# A minibinder for a thioredoxin domain from Phaeodactylibacter

The site on this thioredoxin domain-containing protein from Phaeodactylibacter sp. poses a mixed chemical problem. A methionine and several valines offer a nonpolar patch, but serines, backbone groups and charges of both signs surround it. A binder must cover the patch without depriving those polar groups of partners.

Target sequence: MEQWLIEIQPESFEPEVLKCSKPALVTFLKKGVASGDMLIAVLKRFAHESKSGVAFFKIDVEQCSEIATRYRISKIPMTLVFIKGKVAAHFFGVVSAQKVKNTIEAALR

Starting 77-residue binder: MELSDRIDERLILLIDKFLKKQKKKFKKPNASEQERADVKKELRIFVSNVKYILEERGHEELAEGLEAFVKREFGLN

Computed backbone of the complex, before any changes:
């Protein structure tokens, strides 16, 4: 069973994402929408290459609607990069692995 | 310039729209076994065609994600 991608519950967002010691890449998606799964497949390749440098999370916008509202998620899939509890970068939609890499690198500068 | 870095957003929207429509047909409370089988048949054709396009453009991960979604949501092989 693959444990590289953690699904966030409403009560776990703060301890898992905001308190994460590594850059946290958080994808907001909706169950039953294919583009979310397509993006996850791209992220899986990146996670394989990135071994232990980035933590990966997904958030179902319907299960975690308050969190989605807090970060003004109006379109899915939407990905936010958190560094030390603050949003440092983001991208919308299904993107290439290169775009994911570039976004994370920009966030770390 | 790498063309593999570009993902056609319109293709992604078309995929999502088509699959949403098929899911509604598949999940109807009064759908017959034949109606569900017809949806699966249409999905095999759709996925095969879209997978070909995605893989030819270097987006193999996207094709894998599409297949995983359809297998999970519709029970398709």
């Amino acid at each position: 069973m693959e444990q590289w991608l953690i699904e966030i519950q409403p009560e776990s967002f703060e301890p898992e994402v905001l308190k994460c010691s590594k850059p946290a890449l958080v994808t907001f998606l909706k169950k039953g929408v294919a583009s979310g799964d397509m993006l996850i497949a791209v992220l899986k390749r990146f996670a394989h290459e990135s071994k232990s440098g980035v933590a990966f999370f997904k958030i179902d916008v319907e299960q975690c609607s308050e969190i989605a509202t807090r970060y003004r998620i109006s379109k899915i899939p939407m990905t936010l990069v958190f560094i030390k509890g603050k949003v440092a970068a983001h991208f919308f939609g299904v993107v290439s692995a290169q775009k994911v890499k570039n976004t994370i690198e920009a966030a770390l500068r | 310039m790498e063309l593999s870095d570009r993902i056609d957003e319109r293709l992604i929207l078309l995929i999502d729209k088509f699959l949403k429509k098929q899911k509604k047909k598949f999940k109807k409370p009064n759908a017959s076994e034949q109606e569900r089988a017809d949806v699966k048949k249409e999905l095999r054709i759709f996925v095969s065609n879209v997978k070909y396009i995605l893989e030819e453009r270097g987006h193999e991960e996207l094709a894998e994600g599409l297949e995983a979604f359809v297998k999970r949501e519709f029970g398709l092989n």

All structures are computed, and effects on binding are inferred from them rather than measured. Each candidate is compared with the parent, the best design so far. Residues belong to the binder unless attributed to the target.

## Helix contacts and the acidic edge

The first candidate carries I12L in helix 1, where isoleucine rests against target M38 and V94. This form is predicted to grip the target far less tightly, and no reliable complex emerges. Leucine has the same volume but branches farther from the backbone, suggesting that shape matters here.

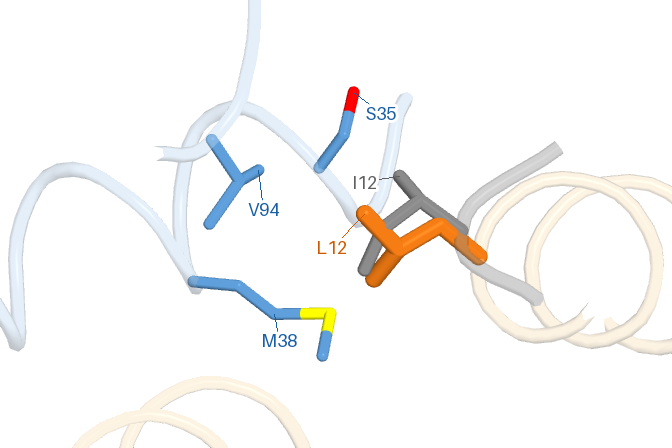
I12L near target S35, M38 and V94, with the old side chain gray, the new one orange and the target blue. Only one of the repeated predictions is pictured each time, with dashes for its possible hydrogen bonds; the discussion ignores those that don't recur across predictions.

The next combines I7F, I15A, D16E and E73R. Loop residue I7 contacts target V94 and V95, I15 meets target M38, D16 hydrogen-bonds to target A34 and S35, and E73 grazes target G32. For predicted binding, the set is strongly detrimental. Its placement is uncertain, and no single swap can be blamed.

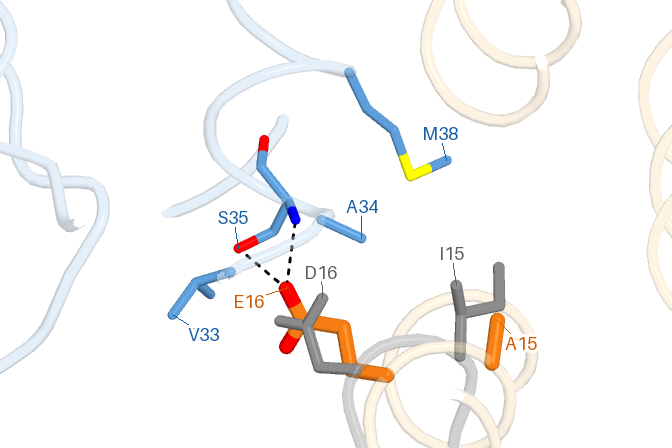
D16E and I15A beside target V33, A34, S35 and M38.

R72F replaces a helix 3 arginine that forms a salt bridge with target D37. Incorporating it is expected to reduce affinity. F72 finds no steady partner, and new packing by L62 and L66 apparently cannot repay the lost charge pair.

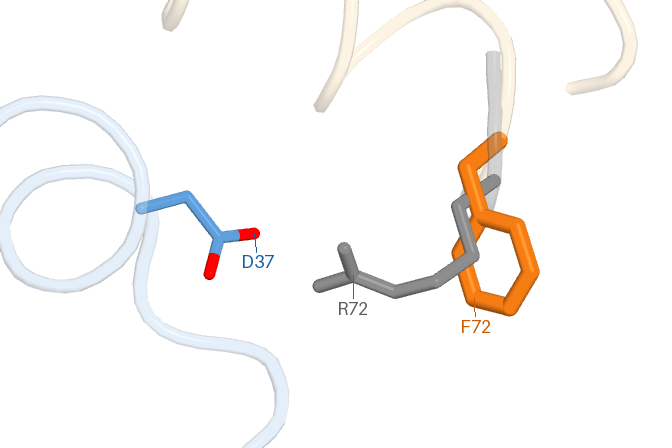
R72F beside target D37.

## The N-terminal loop

D5E and I7P alter loop residues lying against target Q98 and target V94 and V95, respectively; V39I and E55R accompany them in helix 2, away from steady contact. Modelled interaction is favoured, and this candidate becomes the parent. E5 hydrogen-bonds to target S96 and N102 and lies against target K99, P7 keeps both valine contacts, and R6 bonds to the backbone of target F92. Proline may stiffen the loop while glutamate extends its reach, though neither effect is isolated.

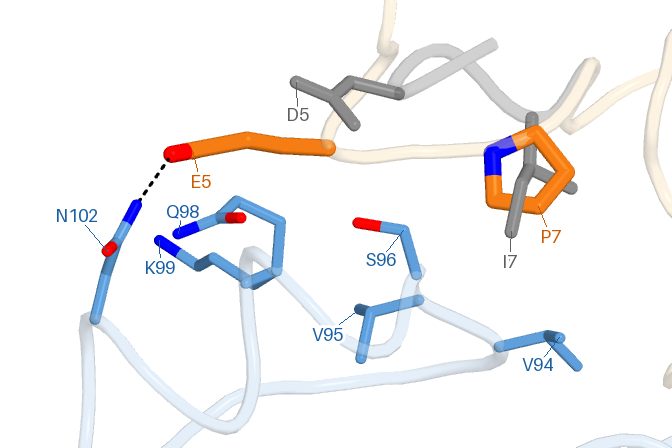
D5E and I7P near target V94, V95, S96, Q98, K99 and N102.

E5D and P7I reverse those loop swaps, joined by I15N at the contact with target M38 and E73L at the fringe near target K31 and G32. The predicted outcome is a steep decline, with no dependable pose. The starting design docks with D5 and I7, so the reversals alone seem an incomplete explanation.

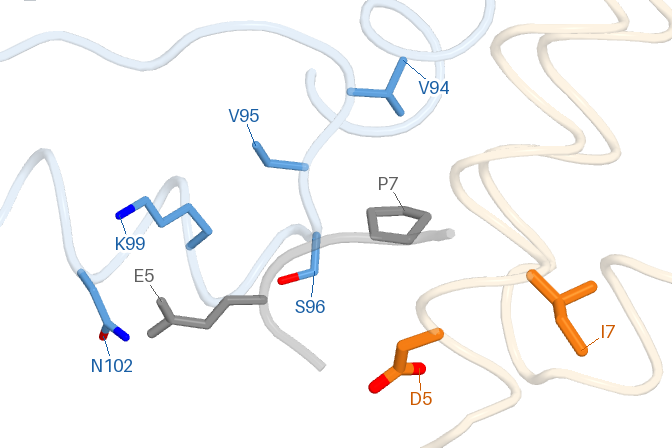
E5D and P7I on the parent's pose, near target V94, V95, S96, K99 and N102.

S4G and E5H change residues bonded to target S96. With them come E61S, at the salt bridge to target R45, and G65K, where helix 3 skims target D37, M38 and A41. This form is predicted to hold the target far less tightly and cannot be placed reliably. A lost charge pair or crowding at position 65 could contribute.

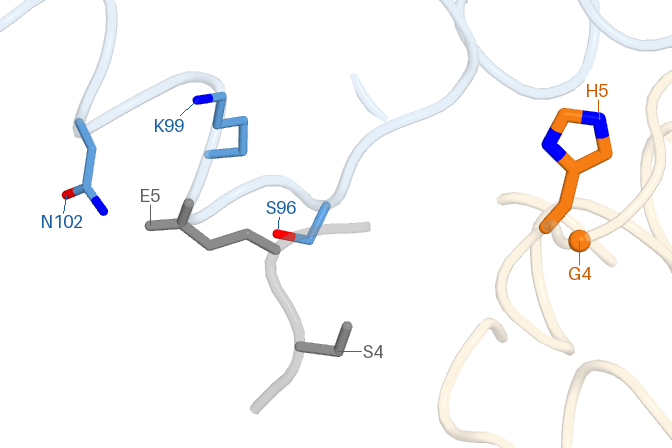
E5H and S4G on the parent's pose, near target S96, K99 and N102.

S4F alone replaces the serine whose backbone bonds to target S96. For computed binding, it is about neutral. F4 only brushes that residue, suggesting that this position contributes little.

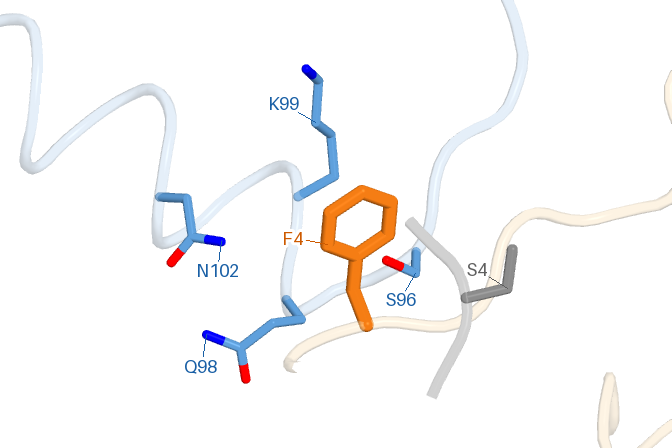
S4F near target S96, Q98, K99 and N102.

## The nonpolar patch and its polar border

P7L, D16E and L62F enlarge residues facing, in turn, target V94 and V95, target A34 and S35, and target M38 and V94. Incorporating them is predicted to lower affinity. L7 reaches target M38, E16 keeps the hydrogen bonds, and F62 trades target M38 for target V42 and V95. I12 loses target M38 but gains target V94, and E5 and R6 lose hydrogen bonds, so the added bulk may shift the fit.

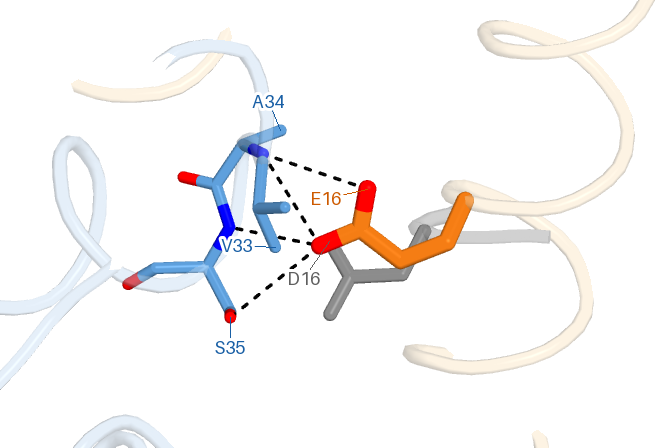
D16E beside target V33, A34 and S35.

D16N, E61K, L62K and F69Y alter the partners of target S35, R45, M38 and the G32–D37 stretch, respectively. Modelled interaction is strongly disfavoured, and no credible pose results. Lysines facing an arginine and a nonpolar patch are plausible, unseparated causes.

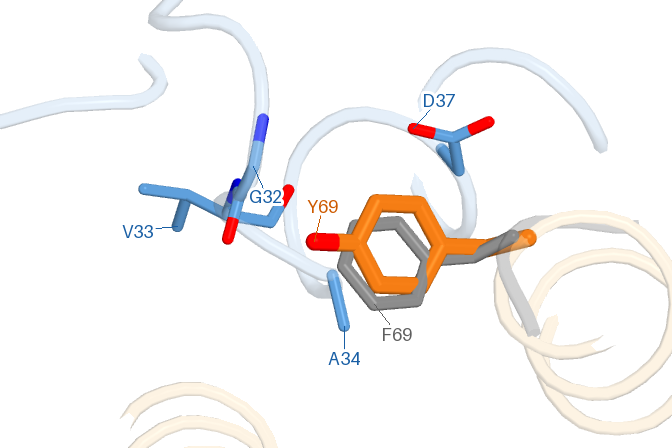
F69Y on the parent's pose, beside target G32, V33, A34 and D37.

D16E and E61D change the lengths of the acids meeting target S35 and R45, while L66T replaces a leucine grazing target M38. The predicted result is a decline. D61 keeps the salt bridge and T66 the faint contact, but E16 loses the bond to the backbone of target A34. Since E16 keeps that bond in the earlier combination, length alone does not explain its loss.

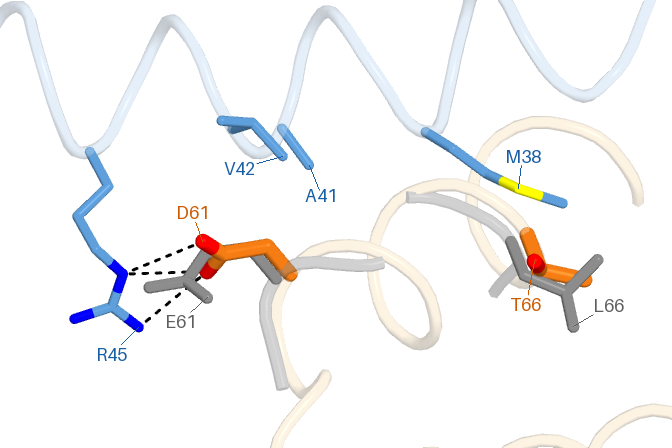
E61D and L66T near target M38, A41, V42 and R45.

R6Q replaces the loop arginine bonded to the backbone of target F92. This form is predicted to grip more tightly and becomes the parent. Q6 has no steady partner; I12 regains target V94, while P7 loses it and E5 loses its bonds to target S96. These contacts do not explain the gain.

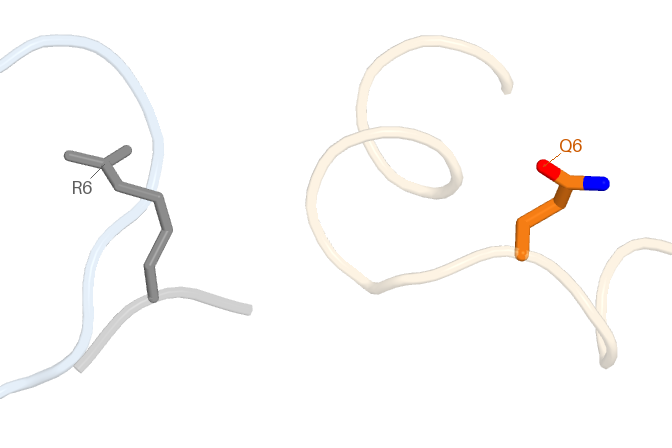
R6Q, with the old binder laid onto the new pose and no target residue close enough to draw.

K23L changes a helix 1 contact with target G32, alongside E61R opposite target R45, L62E on target M38 and V94, and F69L on the target's G32–D37 stretch. For predicted binding, the combination is severely detrimental, leaving the pose unresolved. Charge repulsion, a buried acid and the missing ring could each contribute.

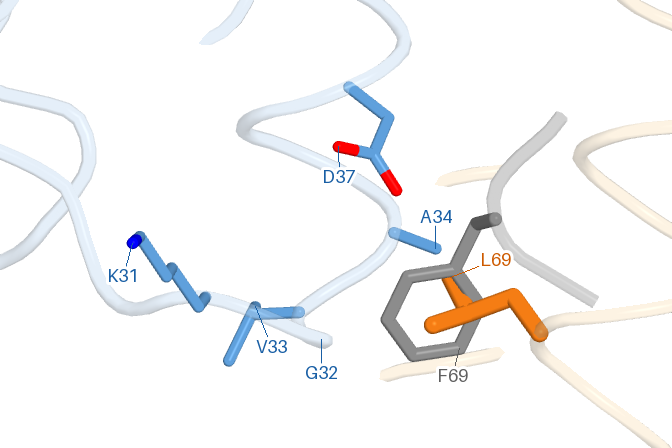
F69L beside target K31, G32, V33, A34 and D37.

L62V alone shortens the side chain on target M38 and V94. It is not expected to alter affinity appreciably. V62 keeps both contacts, although I15 loses target M38, so a smaller nonpolar group appears sufficient.

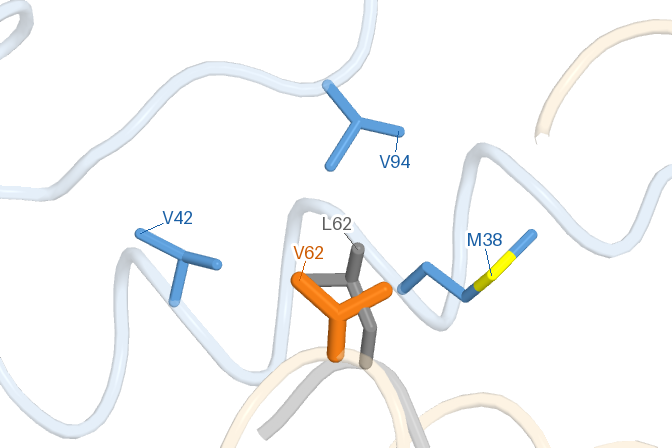
L62V near target M38, V42 and V94.

L62V returns with S4G, at a serine now lacking steady contact, and K23L, against target G32. Predicted interaction is favoured, making this the parent. L23 and V62 retain their predecessors' contacts, G4 grazes target S96, Q6 now hydrogen-bonds to it, and P7 regains target V94. Because L62V alone is neutral, the other swaps or the combination probably account for the gain; glycine may let the loop settle.

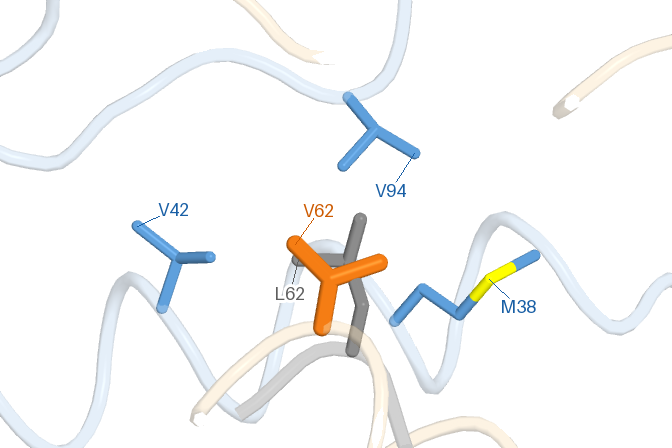
L62V in the combined candidate, near target M38, V42 and V94.

## The loop and helix 3

G4D puts an acid where glycine skims target S96. The computed outcome is essentially no change. D4 makes no steady contact, which argues against glycine being required here.

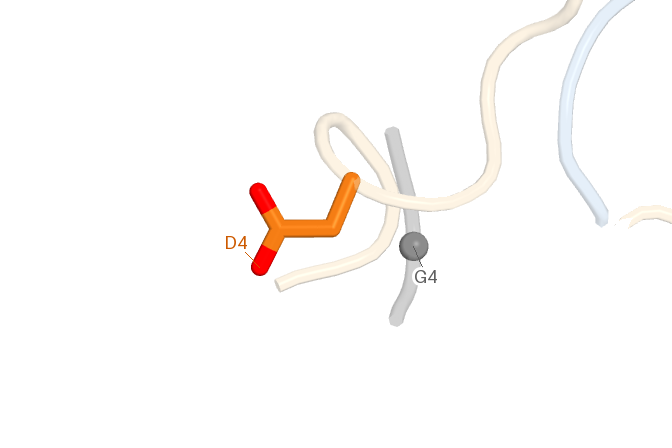
G4D, with the old binder laid onto the new pose and no target residue within drawing range.

Q6E changes the residue meeting target V95, S96 and K99. It comes with E61D opposite target R45, L66R on target M38 and F69H on the target's G32–D37 stretch. This form is predicted to grip far less tightly, with no trustworthy pose. Making two nonpolar contacts polar is a likely, though unisolated, cause.

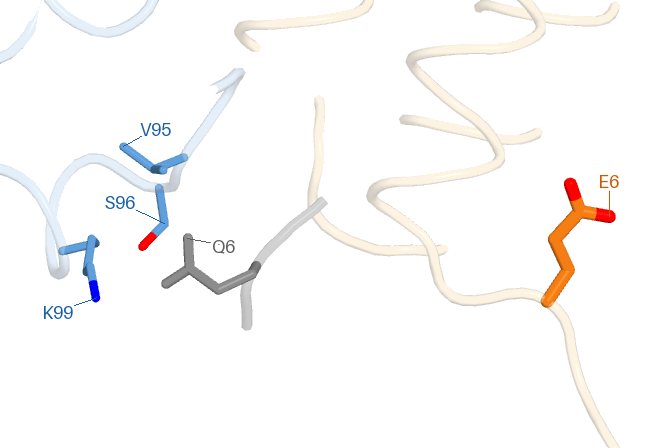
Q6E on the parent's pose, near target V95, S96 and K99.

## The face of helix 1

D16L replaces the aspartate bonded to the backbone of target A34 and S35 and to that serine's hydroxyl. For predicted binding, it is strongly detrimental, and no convincing complex forms. Leucine's side chain cannot accept hydrogen bonds, so it probably strands those polar groups.

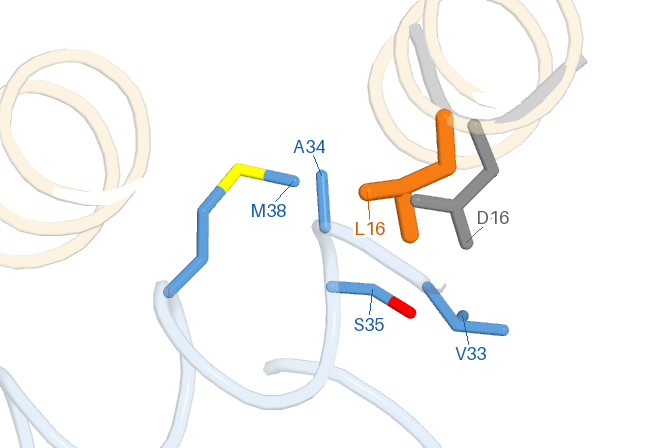
D16L on the parent's pose, beside target V33, A34, S35 and M38.

I12A trims the side chain resting on target M38 and V94. Incorporating it is expected to reduce affinity sharply. A12 scarcely reaches either residue. Taken with I12L, this suggests that the spot needs both isoleucine's bulk and its shape.

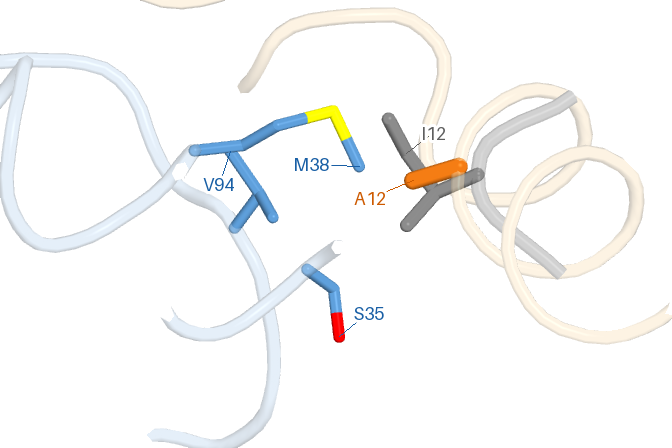
I12A near target S35, M38 and V94.

I15S makes the nearby contact with target M38 small and polar. Modelled interaction is largely unaffected, so the parent stays. S15 only grazes the methionine and L23 loses target G32, implying that both contacts are peripheral.

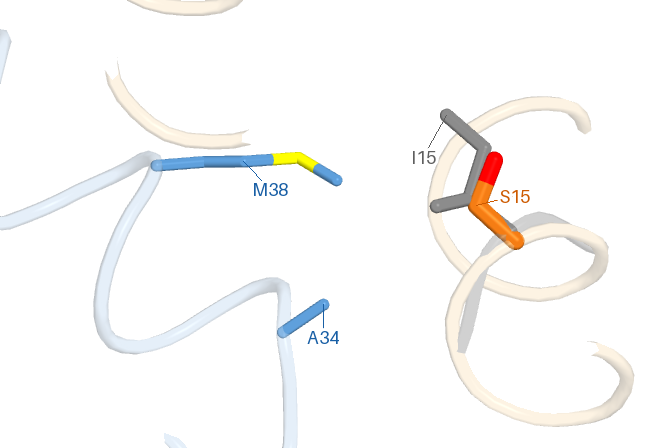
I15S near target A34 and M38.

## What the target wants

The best design carries S4G, D5E, R6Q, I7P, K23L, V39I, E55R and L62V. Its interface is modelled confidently, and its predicted binding is far better than that of the start.

Final sequence: MELGEQPDERLILLIDKFLKKQLKKFKKPNASEQERADIKKELRIFVSNVKYILRERGHEEVAEGLEAFVKREFGLN

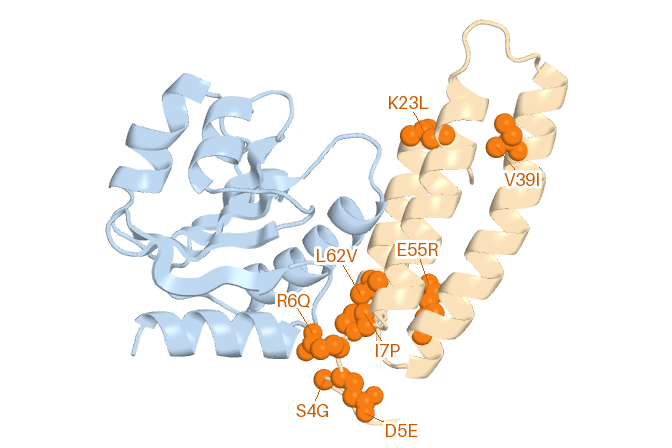
The whole final complex, with the target pale blue, the binder pale orange and side chains that differ from the start as orange spheres.

The predictions favour nonpolar cover for target M38 and V94, with isoleucine specifically at position 12 and valine or leucine at 62. At the polar border, they favour the hydrogen-bond acceptor D16 against target A34 and S35, and the positive R72 against target D37. E61 pairs with target R45, F69 covers the target's G32–D37 stretch, L66 meets target M38, and P7 lies on target V94 and V95, although these four are varied only in combinations. Glutamine is preferred to arginine at position 6, and positions 4 and 15 tolerate some variety.

The predictions most clearly argue against shrinking or reshaping I12 and against nonpolar replacements for D16 or R72. Less certainly, they discourage charges on the nonpolar patch and positive side chains facing target R45.